Single edits to a nanobody modelled against a Bet v I/major latex protein domain

A histidine on a helix, beside a strand with an exposed backbone edge, marks the site examined here. The target was a Bet v I/Major latex protein domain-containing protein from asterids, and the binder was a 126-residue nanobody (VHH). All structures and binding outcomes came from computation, and none was measured.

Target sequence: MFGRLCEEIEIKVAANEAWKIFGALELGHLAFQQLSDIIHKMEVLEGDGGAGTVIKLSLPGNTYCKEILKVVDQEKRVKIAELIEGGFLDMGFTFYQVRIEVIENAKDENSCTVKFTIEYEVKEDAAANASLVSIRPYVTMMNVGVDYLAKNKNK

Starting nanobody sequence: EVQLVESGGGLVQAGDSLRLSCTASGRTGSILLMAWFRQAPGKEREFVSVIEWITGKTDYADSVRGRFSISADSAKNTVYLQMNSLKPEDTAVYYCAVSRILEVNPEYTVELFSHWGQGTQVTVSS

Predicted starting complex, target first:
């Protein structure tokens, strides 16, 4: 069974400026304290925010997951983090990723759309576990990024 | 690879101040914490102070709270330890350290930190 969850927001910030935080490893660092009820520890195992960066997240119940930044495309302003170990993969999921996109507004160069998309595939015998997938942590990350841009805007 | 270079140590009198600095170079983009530890002769390395690199959040060992202040200059990849009202008990080699780990309610033990400087000596005479 394939599934998809999406959230987006329009902001009054140019796409290049918004990408400076939404495309950066620092977004997760800034959001960590607000996600502490579901992420107990975050460790950068490899990389420094580019494609190939591996992050380990410690989760409730002495469990963990690992994700890789599969794509960090500076021109298209697309970042994709794919789950490669643990978490949903231990619950009958065969695929789980989050895509972050910063999309230019063709009619207003001083605004853009930020879009977070979860995409997953789960085995039929575990299809009930799809209800555990939530966009809420990424809405928190979205709000953290928006707040960061508002504080650091000199316009 | 991250390299750390400390400076600013020396010999001072009790009640004096010193400022230590630590500059990070190399692959610094994965640094989440920068900290100071110290090791007195015959003792184990102990936590002094920490700063979260991105947020600026700080913490201190109880023995130095109110006397020492940690700060950062991100443009220079440098952290500072301002040490005021120094006591003979503050005599130690001071080490800069970095971590790539964030934890909820962390214990700032040696094991949390992956890269270390060579240390700078601080000696406080009575």
């Amino acid at each position: 069974m394939f599934g998809r969850l999406c959230e987006e927001i329009e902001i009054k910030v140019a796409a290049n400026e918004a990408w400076k935080i939404f495309g950066a490893l620092e977004l997760g660092h800034l959001a960590f304290q607000q996600l502490s009820d579901i992420i107990h520890k975050m460790e950068v195992l490899e990389g420094d925010g580019g494609a190939g960066t591996v992050i380990k997240l410690s989760l409730p119940g002495n469990t963990y997951c690992k994700e890789i930044l599969k794509v960090v495309d500076q021109e298209k302003r697309v970042k994709i983090a794919e789950l490669i170990e643990g978490g949903f993969l231990d619950m009958g999921f065969t695929f789980y990723q989050v895509r972050i996109e910063v999309i230019e507004n063709a009619k207003d160069e001083n605004s853009c759309t930020v879009k977070f998309t979860i995409e997953y595939e789960v085995k039929e015998d575990a299809a009930a576990n799809a209800s555990l997938v939530s966009i809420r942590p990424y809405v928190t990350m979205m709000n953290v990024g928006v707040d960061y841009l508002a504080k650091n805007k000199n316009k | 690879e991250v390299q750390l270079v400390e400076s600013g140590g020396g010999l001072v009198q009790a009640g004096d101040s010193l400022r230590l600095s630590c500059t990070a170079s190399g692959r610094t983009g994965s640094i989440l914490l920068m900290a100071w530890f110290r090791q007195a002769p015959g003792k184990e390395r102990e936590f002094v102070s920490v700063i979260e690199w991105i947020t600026g959040k700080t913490d201190y060992a109880d023995s130095v709270r109110g006397r020492f202040s940690i700060s950062a200059d991100s443009a220079k990849n440098t952290v500072y330890l301002q040490m005021n009202s120094l006591k003979p008990e503050d005599t130690a080699v001071y080490y800069c350290a970095v971590s790539r780990i964030l934890e909820v309610n962390p214990e700032y033990t040696v094991e949390l930190f992956s890269h270390w400087g060579q240390g700078t000596q601080v000696t406080v005479s009575s």

Numbering is sequential along each chain and follows no antibody scheme. In the starting model, the nanobody's CDR3 loop paired its backbone with target His40, Met42 and Val44. CDR1 touched target His29 and Val44, while Ile54 in CDR2 rested on the target's helical Glu26 and Leu30. Each mutant was made from, and compared with, the best design so far, called the working design.

Mutant 1. The edit was serine 30 to asparagine in CDR1, where the serine lay against target Val44. The mutant was predicted to bind about equally well and was not kept. Asparagine made the same contact, suggesting that either small, neutral polar residue sufficed in this setting.

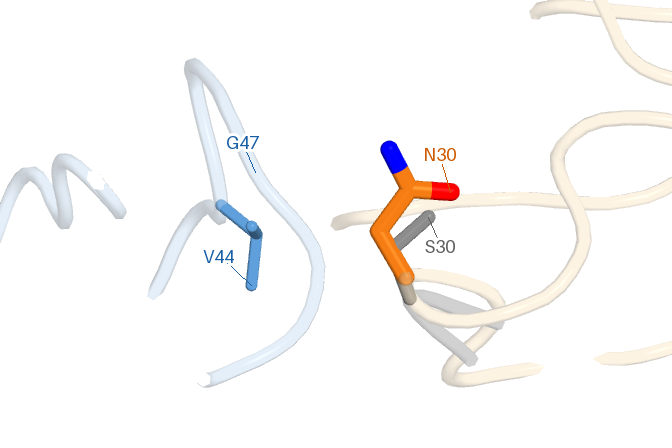
Serine 30 to asparagine near target Val44 and Gly47, with the old side chain gray, the new one orange and target residues blue. Here and below, any dashes link polar atoms that lie close in one sampled model; a bond that most other predictions lack is treated as absent in the text.

Mutant 2. Leucine 32 in CDR1, which touched target His29, was changed to phenylalanine. The edit was predicted to benefit binding, and this mutant became the working design. The ring retained His29 and reached target Met42 and Val44, while nanobody Arg27 gained a hydrogen bond to the target's Gly47 backbone. Broader nonpolar coverage may have helped, although side-chain size need not have been the cause.

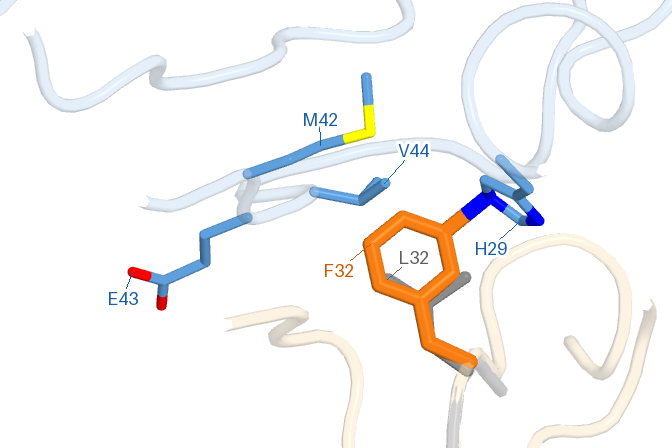
Leucine 32 to phenylalanine, with target His29, Met42, Glu43 and Val44.

Mutant 3. Nanobody phenylalanine 32, spanning target His29, Met42 and Val44, was changed to threonine. After this edit the predicted affinity was about the same, and phenylalanine stayed. Threonine touched only His29, and the bond from nanobody Arg27 to target Gly47 disappeared. The contacts did not explain why these losses cost so little.

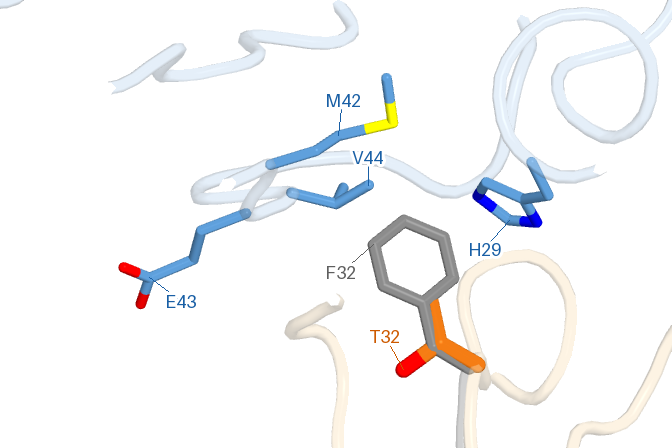
Phenylalanine 32 to threonine, with target His29, Met42, Glu43 and Val44.

Mutant 4. The edit was glycine 29 to arginine in CDR1, where the glycine only grazed target Leu25 and Asp48. All told, the mutant was predicted to bind far more strongly, and it became the working design. Arginine lay against Asp48, and the backbones of both this residue and nanobody Thr28 formed hydrogen bonds to it. Replacing a flexible glycine may have settled the loop against the aspartate. The positive charge may also have suited this acidic spot, though no salt bridge was seen.

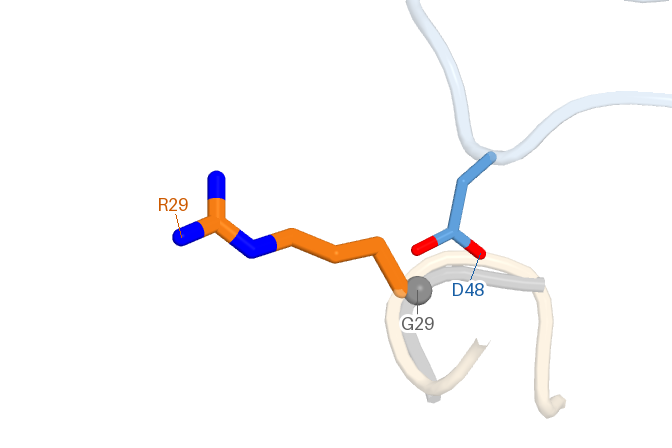
Glycine 29 to arginine, with target Asp48.

Mutant 5. Glutamate 52 in CDR2, hydrogen-bonded to target His29, was changed to aspartate. This mutant was predicted to bind better and was carried forward. Aspartate kept the hydrogen bond and also packed against the histidine. The side chain, shorter by one carbon, probably placed the same carboxylate more snugly beside the ring.

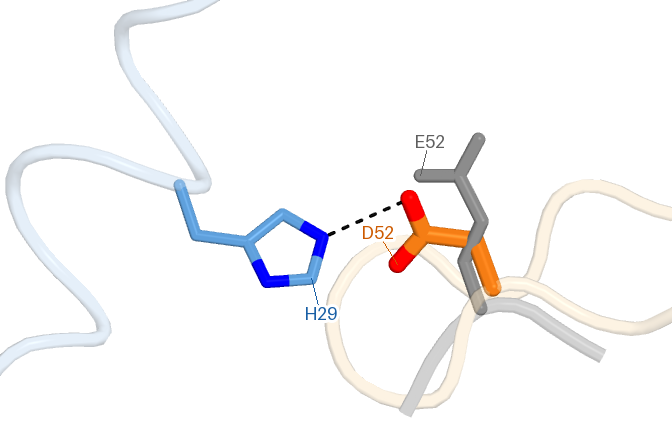
Glutamate 52 to aspartate, with target His29.

Mutant 6. Nanobody phenylalanine 32, still in contact with target His29, Met42 and Val44, was returned to leucine. Relative to the working design, the edit was predicted to be highly detrimental, and it was discarded. Leucine reached only His29. Lost packing was a tempting explanation, but threonine had given up the same contacts without clear cost in an earlier design. Either the intervening edits had made the ring more important, or leucine fitted poorly for reasons the contacts did not reveal.

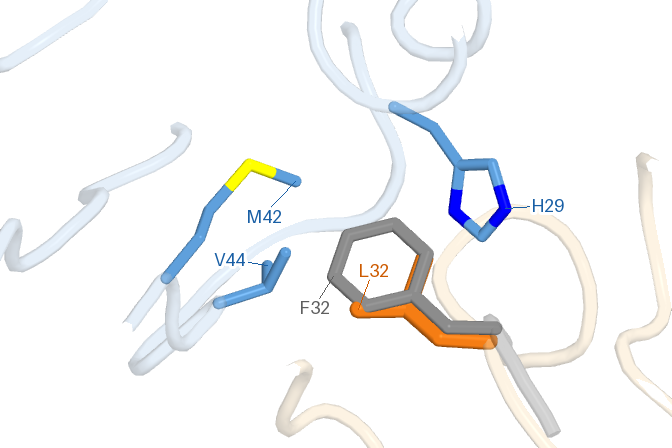
Phenylalanine 32 to leucine, with target His29, Met42 and Val44.

Mutant 7. The edit was serine 30 to aspartate in CDR1. By now the serine lay against target Val44 and Asp48 and hydrogen-bonded to Asp48 and the Gly47 backbone. The computed affinity was far lower, so serine was retained. Aspartate kept the packing but none of these bonds. Nanobody Arg27 also lost its packing on Asp48, and Arg29 its backbone bond. A carboxylate cannot normally donate a hydrogen bond as a hydroxyl does, and it probably repelled the target's aspartate.

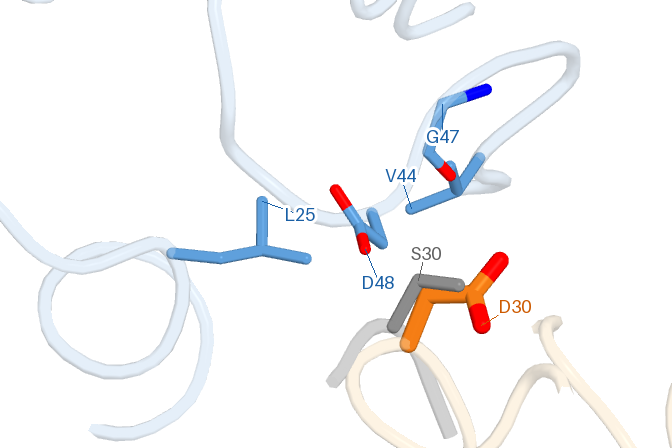
Serine 30 to aspartate, with target Leu25, Val44, Gly47 and Asp48.

Mutant 8. The same serine 30, with its bonds to target Gly47 and Asp48, was changed to glutamate. Overall, this mutant was predicted to bind much more weakly and was dropped. Glutamate scarcely reached Val44, Gly47 or Asp48, while nanobody Arg27 and Arg29 lost their hold on Asp48. With both acids disfavored and asparagine tolerated earlier, negative charge was the likely problem, although asparagine was tried before this network appeared.

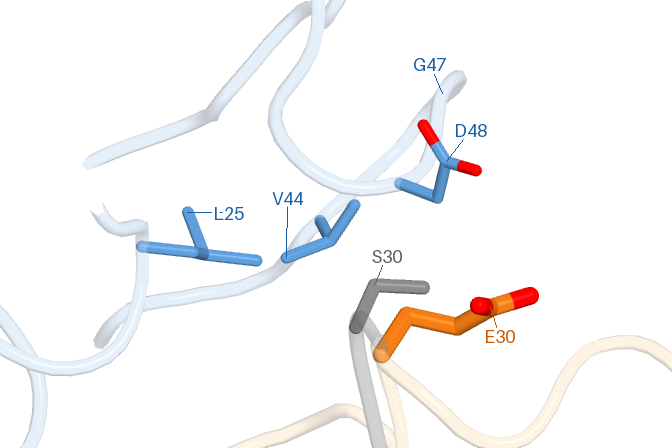
Serine 30 to glutamate, with target Leu25, Val44, Gly47 and Asp48.

Mutant 9. Glutamate 103 in CDR3 was changed to glutamine. The glutamate rested on target Lys41, although the salt bridge they shared in the starting model was no longer present. The mutant was predicted to bind about as well, and the working design was unchanged. Glutamine lay against Lys41 too, suggesting that the charge contributed little.

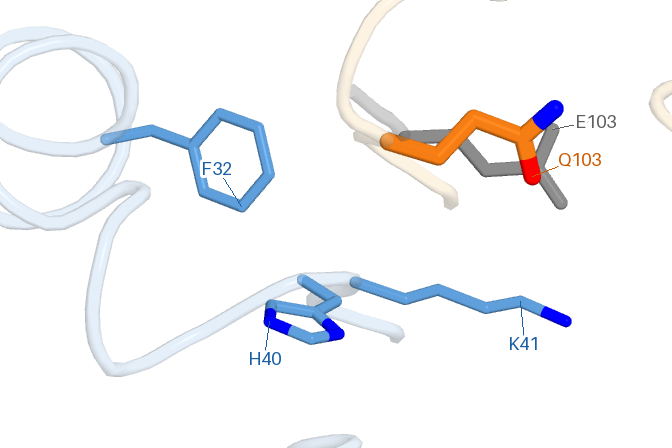
Glutamate 103 to glutamine, with target Phe32, His40 and Lys41.

Mutant 10. The edit was leucine 102 to glutamate in CDR3. The leucine sat against target His29 and Phe32 and paired its backbone with Met42. In the prediction, the edit was severely detrimental to binding, and it was rejected. Glutamate kept the backbone pairing and the Phe32 contact and hydrogen-bonded to His29, but nanobody Asp52 lost its packing on that histidine. The new bond probably could not repay the cost of placing a charge against an aromatic surface, near another carboxylate.

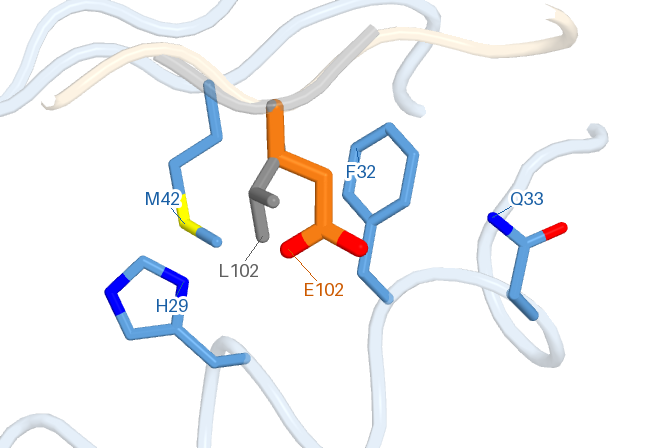
Leucine 102 to glutamate, with target His29, Phe32, Gln33 and Met42.

Mutant 11. Aspartate 52 in CDR2, which both packed against and hydrogen-bonded to target His29, was changed to serine. Afterwards the predicted affinity was far lower, and aspartate stayed. Serine preserved a hydrogen bond but not the packing, and a new contact between nanobody Arg100 and target Val44 did not compensate. Since glutamate, serine and aspartate all bonded to His29, aspartate's advantage probably lay in its close fit, perhaps aided by its charge.

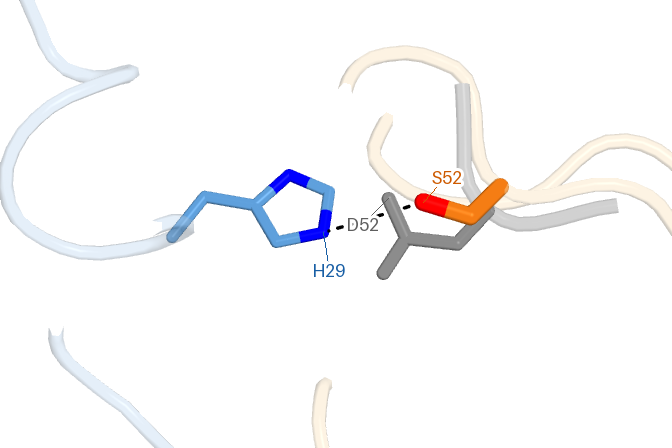
Aspartate 52 to serine, with target His29.

Mutant 12. The edit was lysine 57 to serine in CDR2, where the lysine only brushed target Gln33. On balance, the mutant was predicted to bind much as before and was not adopted. Serine made no lasting contact with the target, consistent with a peripheral position that contributed little.

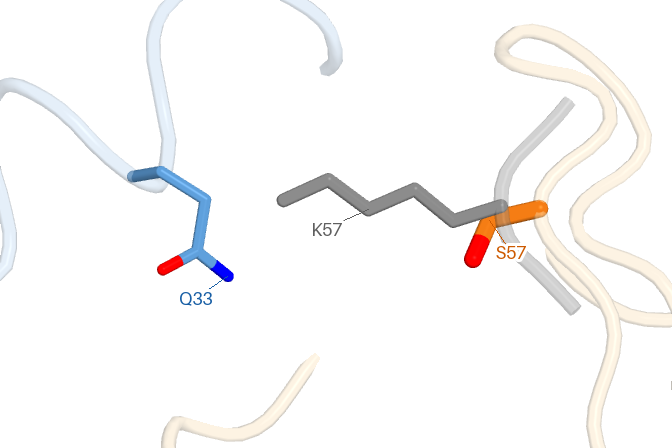
Lysine 57 to serine, with target Gln33.

Mutant 13. Isoleucine 101 in CDR3, lying against target Lys41 and Glu43, was changed to asparagine. This mutant was predicted to bind worse and was set aside. Asparagine retained Glu43 but lost Lys41. Both target residues have nonpolar stems beneath their charged tips, which isoleucine probably covered better. Its branched shape also tends to favor the extended backbone needed for strand pairing.

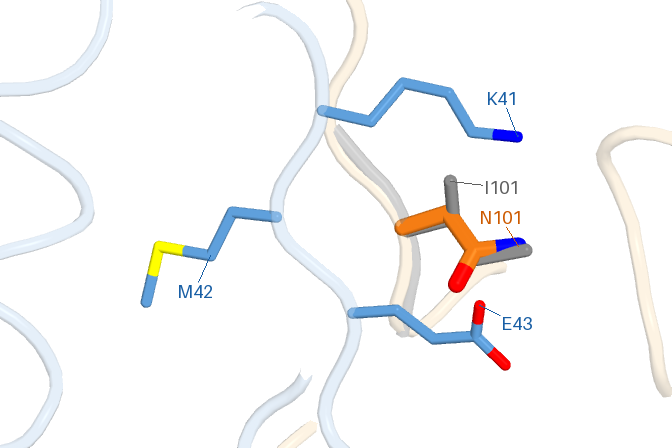
Isoleucine 101 to asparagine, with target Lys41, Met42 and Glu43.

Mutant 14. Nanobody glutamate 103, resting on target Lys41, was changed to tyrosine. Compared with the working design, the edit was expected to impair binding, and it was not kept. Tyrosine still touched Lys41, so the contacts did not account for the decline. Given that glutamine was tolerated, the bulky ring was a likelier cause than the missing charge.

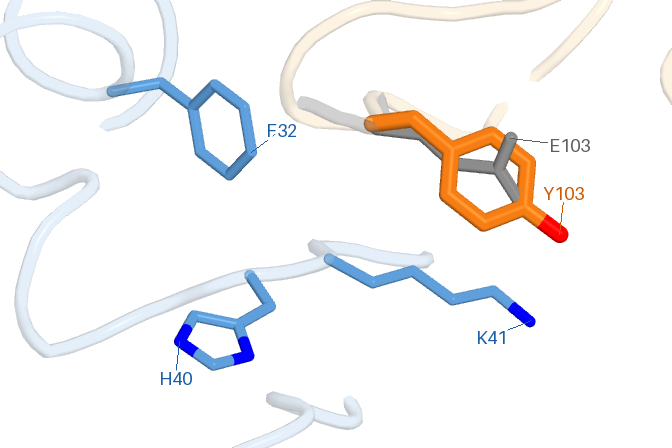
Glutamate 103 to tyrosine, with target Phe32, His40 and Lys41.

Mutant 15. The edit was leucine 102 to tyrosine, at the CDR3 position touching target His29 and Phe32. The modelled affinity was lower, and leucine remained. Tyrosine kept both contacts and the backbone pairing with target Met42. However, nanobody Asp52 no longer packed against His29, nor Val104 against target His40, suggesting that the larger ring crowded its neighbors.

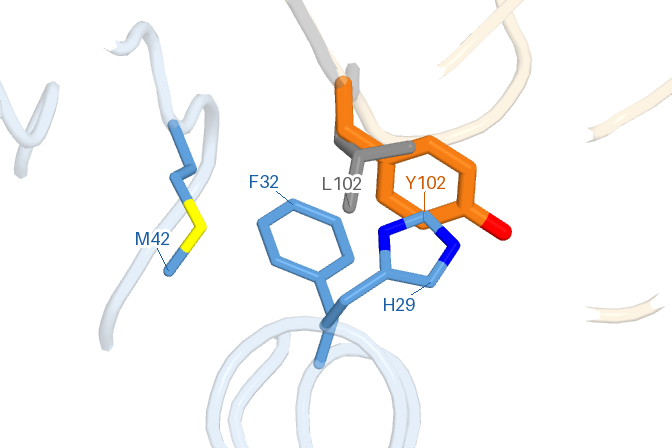
Leucine 102 to tyrosine, with target His29, Phe32 and Met42.

Mutant 16. Nanobody leucine 102, set against target His29 and Phe32, was changed to isoleucine. All told, the mutant was predicted to bind about as strongly, and the working design stood. Isoleucine preserved those contacts and the backbone pairing, and added packing on target Met42 without clear benefit. The position appeared to suit a medium-sized aliphatic residue of either shape.

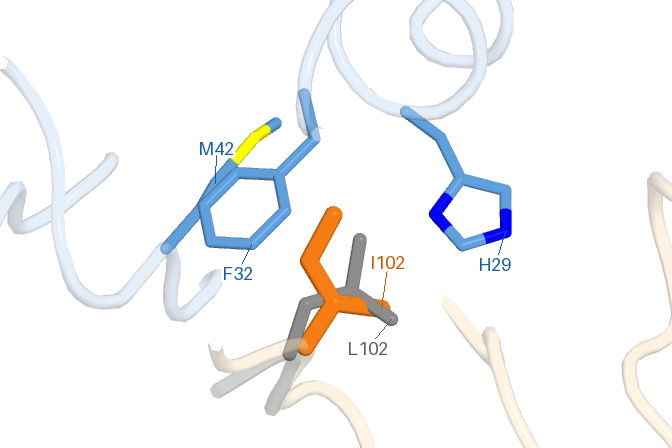
Leucine 102 to isoleucine, with target His29, Phe32 and Met42.

Mutant 17. Glutamate 103 in CDR3, alongside target Lys41, was changed to proline. The mutant was predicted to bind far worse and was discarded. Proline made only glancing contact with target Phe32, His40 and Lys41. Its ring restricts the backbone and removes the amide hydrogen, which probably suited it poorly to a place between the strand-pairing nanobody residues Leu102 and Val104.

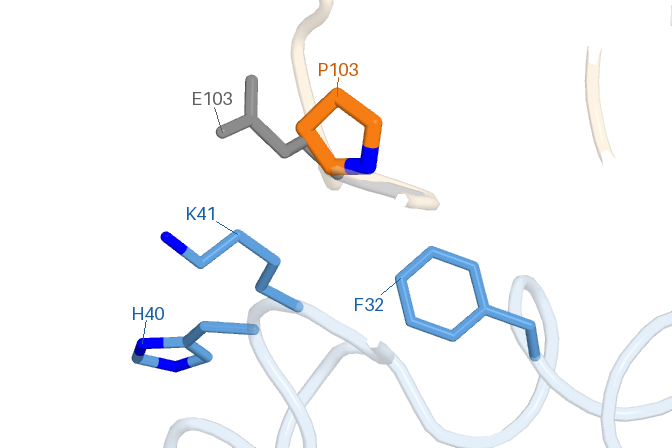
Glutamate 103 to proline, with target Phe32, His40 and Lys41.

The best design overall was mutant 5, which combined leucine 32 to phenylalanine, glycine 29 to arginine and glutamate 52 to aspartate. It was predicted to bind far better than the starting nanobody, and its interface was modelled with confidence.

Final nanobody sequence: EVQLVESGGGLVQAGDSLRLSCTASGRTRSIFLMAWFRQAPGKEREFVSVIDWITGKTDYADSVRGRFSISADSAKNTVYLQMNSLKPEDTAVYYCAVSRILEVNPEYTVELFSHWGQGTQVTVSS

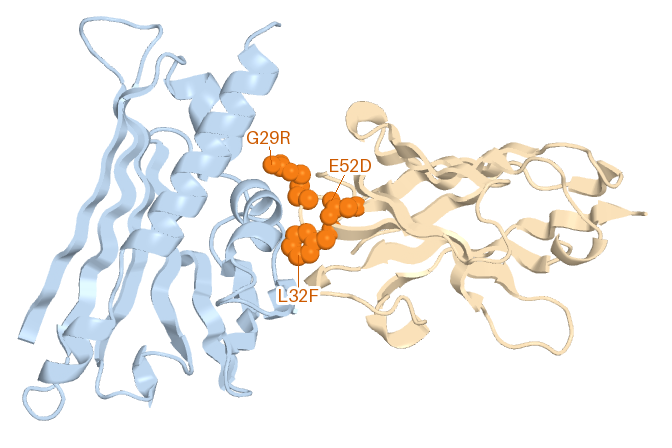
The final complex, with the target pale blue, the nanobody pale orange and the side chains that differ from the start as orange spheres.

Taken together, the predictions favored a binder that engaged three parts of the target. Along the strand, the backbones of nanobody Arg100, Leu102 and Val104 paired with target Val44, Met42 and His40. This stretch did best with isoleucine at nanobody position 101, leucine or isoleucine at 102, and glutamate or glutamine at 103.

At the helix, the predictions favored nanobody Asp52 fitted closely to target His29, with phenylalanine at nanobody position 32 reaching from that histidine to Met42 and Val44. Threonine also served at 32 in an earlier design. Nanobody Ile54 covered target Glu26, His29 and Leu30 but was never varied.

At the target's Gly47 and Asp48 loop, the predictions favored hydrogen-bond donors from nanobody residues 27 to 30, with arginine at 29 and serine at 30. Across the nanobody, they disfavored acids at 30, leucine at 32, serine at 52, asparagine at 101, glutamate or tyrosine at 102, and tyrosine or, above all, proline at 103.